Mutating an antibody Fv against 5-carboxymethyl-2-hydroxymuconate isomerase

Target, the Microbulbifer isomerase: MPHCVIHCPSVFIKEVDISALMTAVYHAAESSGLFKQGDIKVRIMPTEYYLVGHTSAVFAHLECSLLSGRTLEQRQNLSQLLTKAMCESLPGVETLSVEVREIVKSAYCNREALEVTDK

Starting Fv, with heavy (HC) and light (LC) chains each numbered sequentially: VH: QVQLQQSGPGLVKPSQTLSLTCGISGDSVSSIDSAWNWLRQSPSRGLEWLGRTYFLRKWSNDYAVSMKSRITINPDTSRNQFSLQLNSVTPEDTAVYYCARAYDFLGDGNHDGLDVWGRGTLVTVSS VL: QSVLTQPPSASGTPGQRVTISCSGSSSLIEDGEVNWYQQVPGKPPKLLIYYDNRRYSGVSDRFSGSKSGTSASLAISGLQSEDEADYYCEALEVELSALVFGGGTKLTVL

All structures and binding effects here were predicted by computation, not measured.

Step 1. HC Y103F + HC F105Y + LC Y56R changed one contacting residue, HC Phe105, which rested on target Val116. Following these mutations, the complex showed essentially unchanged predicted binding, and they were not kept. HC Tyr105 still met Val116, and the other two positions remained without steady contacts.

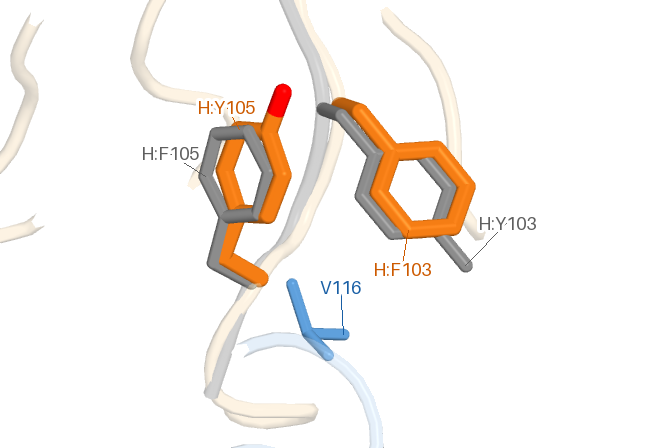
HC F105Y and HC Y103F with target Val116, old side chains in gray, new ones in orange and target residues in blue. Throughout, dashed lines are the polar contacts of just the one model drawn; some don't hold up in repeat predictions, and the text doesn't count them.

Step 2. HC L106G + HC D112V + LC E33M replaced a leucine lying against target Leu67, Lys105 and Tyr108, and two acidic residues that engaged Lys105. Under these mutations, predicted affinity went down, and they were dropped. No reliable pose emerged. Removing two negative charges beside the lysine may have contributed.

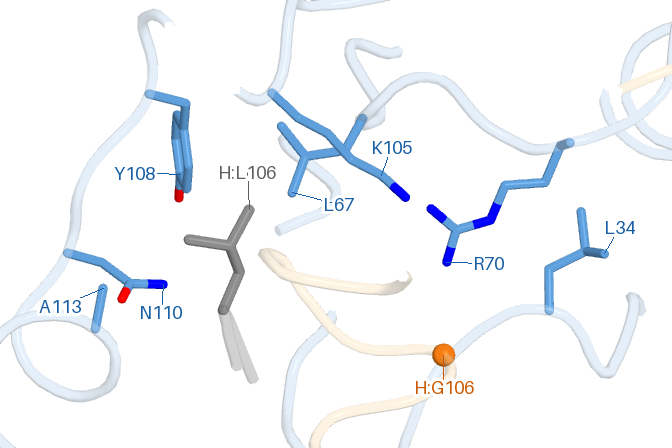
HC L106G laid onto the earlier pose, with target Leu67, Lys105 and Tyr108.

Step 3. HC L106D changed that leucine alone, whose backbone also hydrogen-bonded to target Asn110. Against the target, this form was predicted to perform on a par with the best design so far, and was set aside. The aspartate kept the backbone bond and touched target Ala113 instead, suggesting that the leucine's hydrophobic contacts were replaceable.

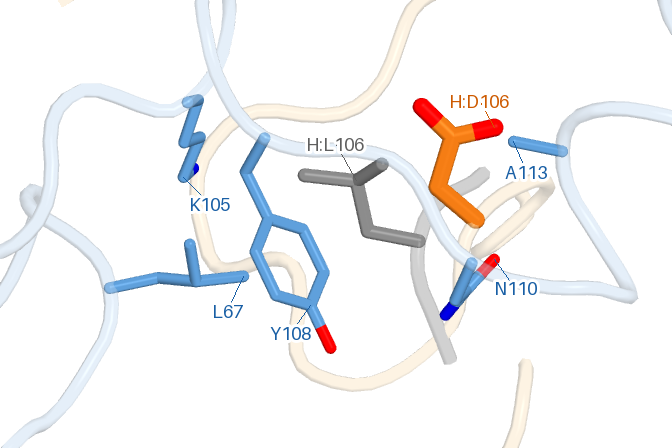
HC L106D with target Leu67, Lys105, Tyr108, Asn110 and Ala113.

Step 4. HC I32L + HC L56T + HC D112N altered, respectively, a contact with target Lys36, a faint touch on target Gly33 to Lys36, and a salt bridge to target Lys105. Following these mutations, the complex showed impaired predicted binding, and they were discarded. The pose was uncertain. As in step 2, HC Asp112 had lost its charge, a possible but untested shared cause.

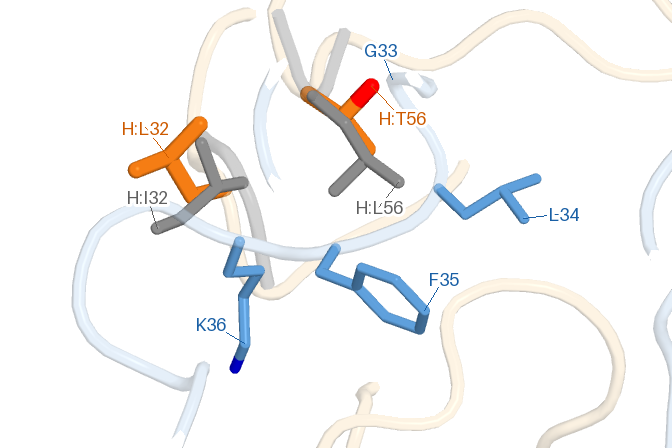
HC L56T and HC I32L with target Gly33 to Lys36.

Step 5. HC D104A + LC Y51I + LC E95M replaced a salt bridge partner of target Lys36, a ring against target Lys105, and a glutamate contacting target Thr71 and Leu72. Under these mutations, predicted affinity fell sharply, and they were dropped. Without a dependable pose, the lost salt bridge was only one candidate explanation.

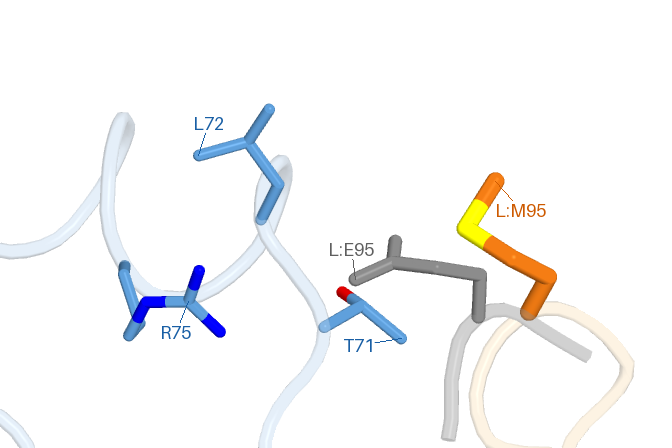
LC E95M with target Thr71, Leu72 and Arg75.

Step 6. HC S60R changed a CDR-H2 serine that had no steady target contact. Against the target, this form was predicted to outperform the best design so far, and replaced it. The arginine hydrogen-bonded to the backbone of target Gly33, probably because its long side chain could span a gap that serine could not.

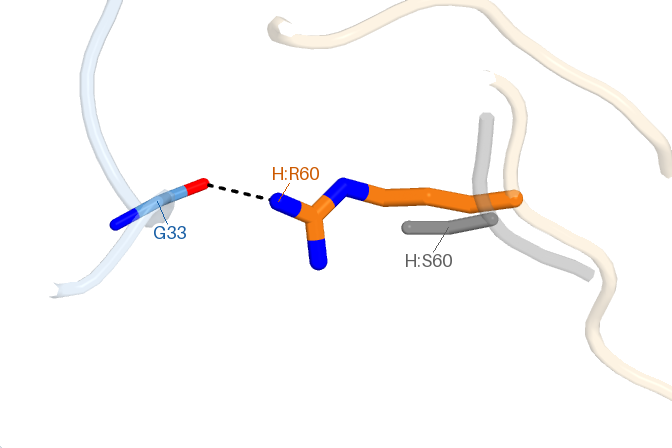
HC S60R with target Gly33.

Step 7. HC F105I + HC G107N + HC N110Q all lay in CDR-H3. The phenylalanine grazed target Ala113, the glycine grazed target Lys36 and Asp39, and the asparagine touched target Lys105 and bonded to the Ser68 backbone. Following these mutations, the complex showed improved predicted binding, and all three were carried forward. HC Asn107 hydrogen-bonded to Lys36 and met target Glu112. HC Gln110 kept the Ser68 bond and lay against target Gly69 and Arg70, while HC Ile105 made only light contacts. The added amide contacts plausibly helped, though no mutation was tested alone.

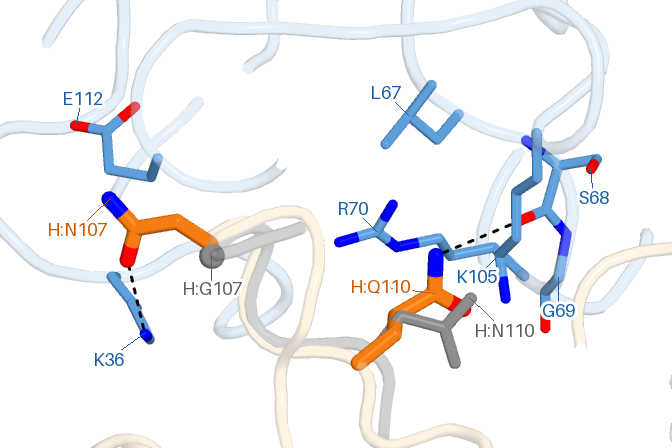
HC N110Q and HC G107N with target Lys36, Ser68, Gly69, Arg70 and Glu112.

Step 8. HC F55Y + HC R57Q + LC Y56F changed two aromatics without steady contacts and an arginine bonded to the backbone of target Glu30. Under these mutations, predicted affinity held steady, and they were not adopted. HC Gln57 bonded to the backbones of target Glu30 and Phe35, apparently an even trade. The aromatics still made no steady contact.

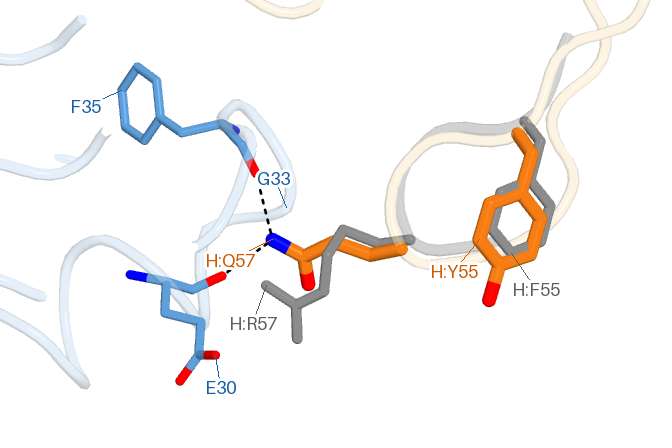
HC R57Q and HC F55Y with target Glu30, Gly33 and Phe35.

Step 9. HC L56D + LC Y51N + LC D52T replaced a leucine against target Leu34 and Lys36, and two residues contacting target Ser106. Against the target, this form was predicted to do worse than the best design so far, and was discarded. HC Asp56 lost contact, LC Asn51 met target Lys105, and LC Thr52 lacked the aspartate's hydrogen bond to Ser106. The bonds gained at HC Arg60 and HC Asn107, to target Gly33 and Lys36, also vanished, so the cost was probably shared.

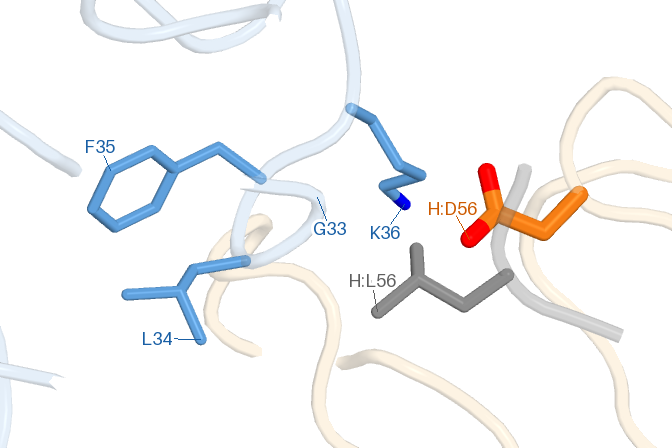
HC L56D with target Gly33 to Lys36.

Step 10. HC I32R + HC D108Y + LC E95Q altered a contact with target Lys36, a salt bridge and backbone bond to target Arg70, and contacts with target Thr71 and Leu72. Following these mutations, the complex showed severely impaired predicted binding, and they were dropped. HC Arg32 gained a salt bridge to target Asp39, but HC Tyr108 lost both links to Arg70 and LC Gln95 only brushed Thr71. These losses may have outweighed the new charge pair.

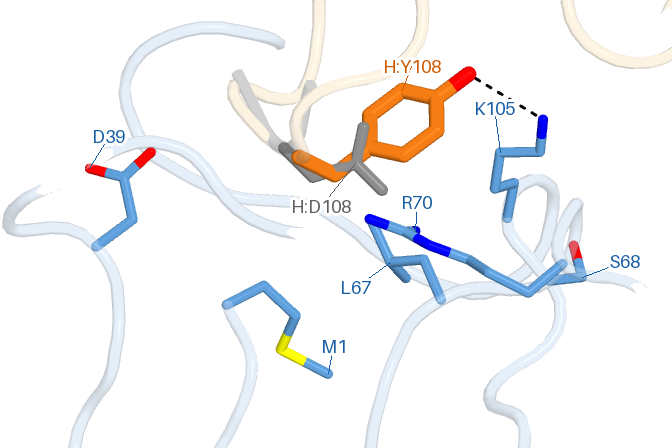
HC D108Y with target Leu67, Arg70 and Lys105.

Step 11. HC R57Q alone replaced the arginine contacting target Glu30. Under this mutation, predicted affinity stayed level, and it was not retained. The glutamine again bonded to the target's Glu30 and Phe35 backbones, suggesting that a neutral hydrogen-bond donor served as well as a charged one.

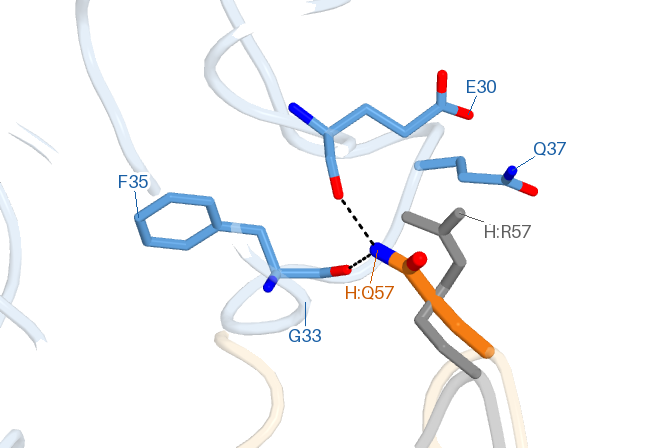
HC R57Q with target Glu30, Gly33 and Phe35.

Step 12. HC L56V + LC Y51H + LC V94I changed residues resting, respectively, on target Leu34 and Lys36, on Ser106, and on Gly69. Against the target, this form was predicted to perform far worse than the best design so far, and was discarded. Both LC replacements added contacts, but the shorter HC Val56 only grazed Lys36. Target Gly33 and Leu72 also lost their backbone bonds to HC Arg60 and LC Glu95, which may have added to the cost.

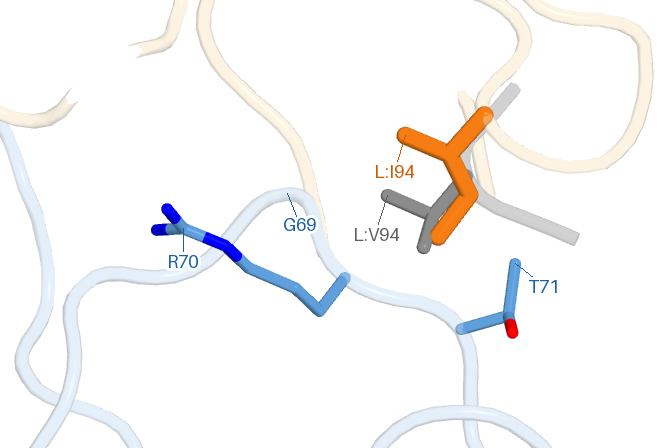
LC V94I with target Gly69, Arg70 and Thr71.

Step 13. HC L56W + HC G109Q + LC S57W enlarged the same leucine, a glycine grazing target Lys36, and a serine bonded to the backbone of target Lys119. Following these mutations, the complex showed weaker predicted binding, and they were dropped. HC Trp56 bonded to target Gly33 while HC Arg60 lost that bond, perhaps through crowding. HC Gln109 made only faint contacts, and LC Trp57 lay against Lys119 without a hydrogen bond.

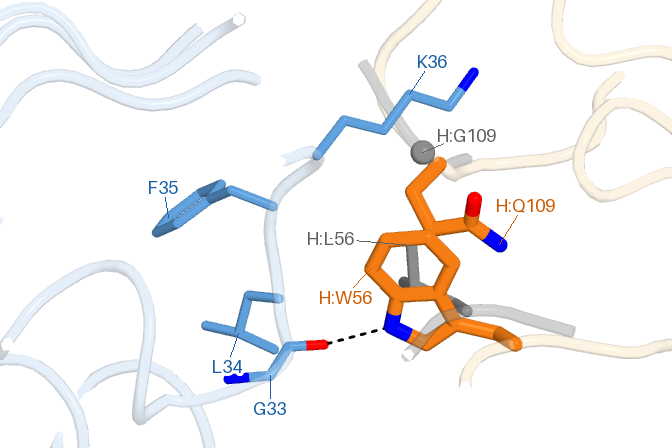
HC L56W and HC G109Q with target Gly33 to Lys36.

Step 14. HC D104Y alone replaced the aspartate paired with target Lys36. Under this mutation, predicted affinity dropped steeply, and it was discarded. The tyrosine scarcely reached Lys36, and neighboring HC Leu106 and HC Asn107 lost hydrogen bonds to target Asn110 and Lys36. Consistent with step 5, the carboxylate appeared to anchor this part of CDR-H3.

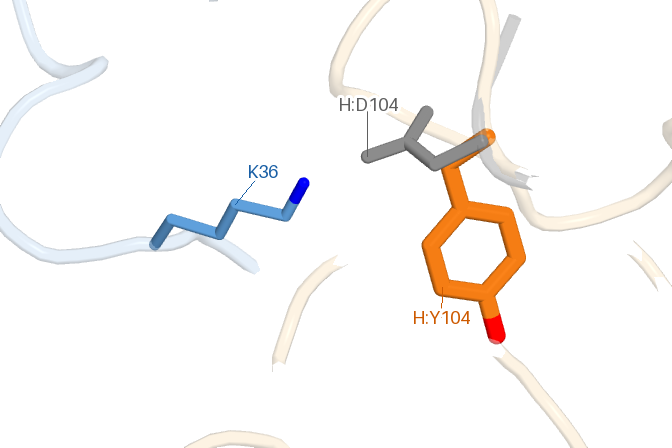
HC D104Y with target Lys36.

Step 15. HC I32S + HC R57Q + LC Y50W changed residues contacting target Lys36 and Glu30, and a framework tyrosine grazing target Thr117. Against the target, this form was predicted to do better than the best design so far, and all three were kept. HC Ser32 still touched Lys36, HC Gln57 added its bond to target Phe35, and LC Trp50 brushed target Val116. Elsewhere, HC Tyr103 and HC Ile105 gained hydrogen bonds to target Glu112 and Asn110. Since HC R57Q alone had been neutral, the gain probably involved the other mutations, perhaps through repositioning of CDR-H3.

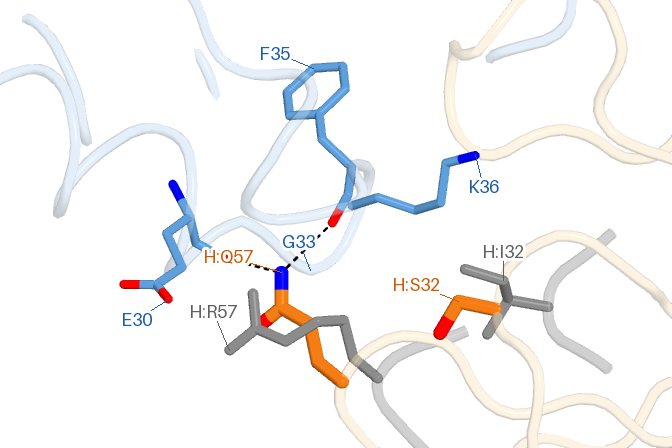
HC R57Q and HC I32S with target Glu30, Phe35 and Lys36.

Step 16. HC L56F replaced the leucine, by then nestled against target Leu34, Phe35 and Lys36. Following this mutation, the complex showed greatly impaired predicted binding, and it was dropped. The phenylalanine touched the same residues, and only the packing of HC Gln57 against target Glu30 disappeared. The contacts did not explain so large a loss.

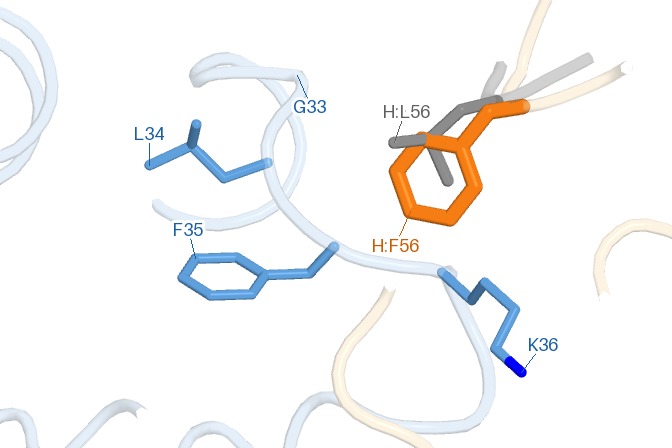
HC L56F with target Gly33 to Lys36.

Step 17. HC N107P + HC D108N + LC Y51M replaced an asparagine bonded to target Met1, Lys36 and Glu112, the salt bridge partner of target Arg70, and a ring against target Lys105. Under these mutations, predicted affinity went far down, and they were discarded. No trustworthy pose was obtained. Proline cannot donate hydrogen bonds and asparagine lacks aspartate's charge, and either could have mattered.

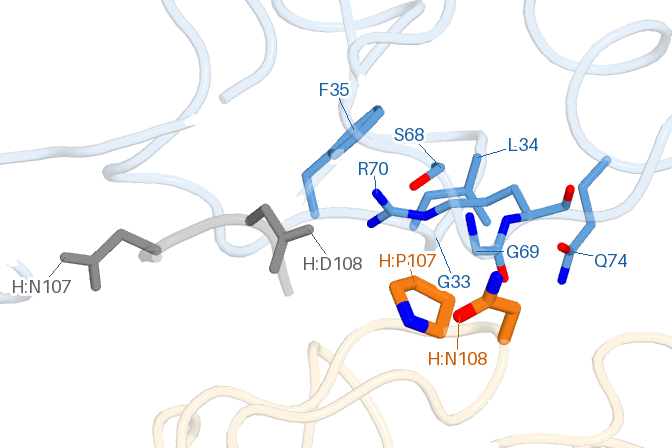
HC D108N and HC N107P laid onto the earlier pose, with target Ser68, Gly69 and Arg70.

The best design overall came from step 15 and combined HC I32S + R57Q + S60R + F105I + G107N + N110Q with LC Y50W. It had a confidently modelled interface and was predicted to bind far better than the start.

Final sequence: VH: QVQLQQSGPGLVKPSQTLSLTCGISGDSVSSSDSAWNWLRQSPSRGLEWLGRTYFLQKWRNDYAVSMKSRITINPDTSRNQFSLQLNSVTPEDTAVYYCARAYDILNDGQHDGLDVWGRGTLVTVSS VL: QSVLTQPPSASGTPGQRVTISCSGSSSLIEDGEVNWYQQVPGKPPKLLIWYDNRRYSGVSDRFSGSKSGTSASLAISGLQSEDEADYYCEALEVELSALVFGGGTKLTVL

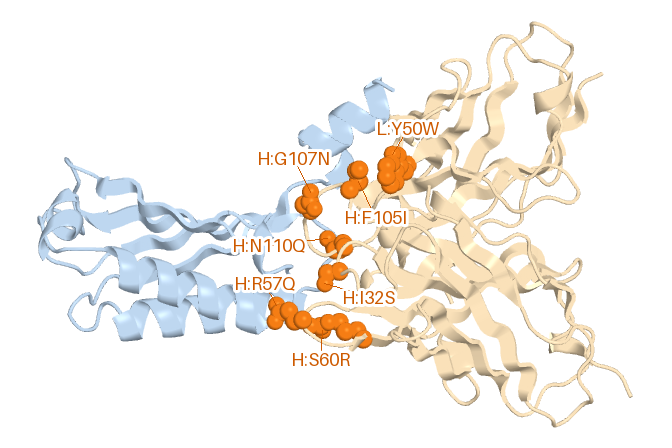
The final complex, with the target pale blue, the binder pale orange and side chains that differ from the start as orange spheres.

The predictions favored acidic side chains facing the target's three basic residues: HC Asp33 and Asp104 at Lys36, HC Asp108 at Arg70, and HC Asp112 at Lys105. Of these, only HC Asp104 was tested alone. They also favored hydrogen-bond donors that reached the target backbone, notably HC Arg60 at Gly33, along with the amides of HC Asn107 and Gln110, introduced together. HC 57 accepted arginine or glutamine, and HC 106 leucine or aspartate.

Against the target loop from Leu34 to Lys36, the predictions preferred leucine at HC 56, since every variant with a smaller, polar or aromatic replacement fared worse. They argued against neutralizing the salt-bridging aspartates and, less firmly, against replacing LC Tyr51 or LC Glu95, which were changed only alongside other residues.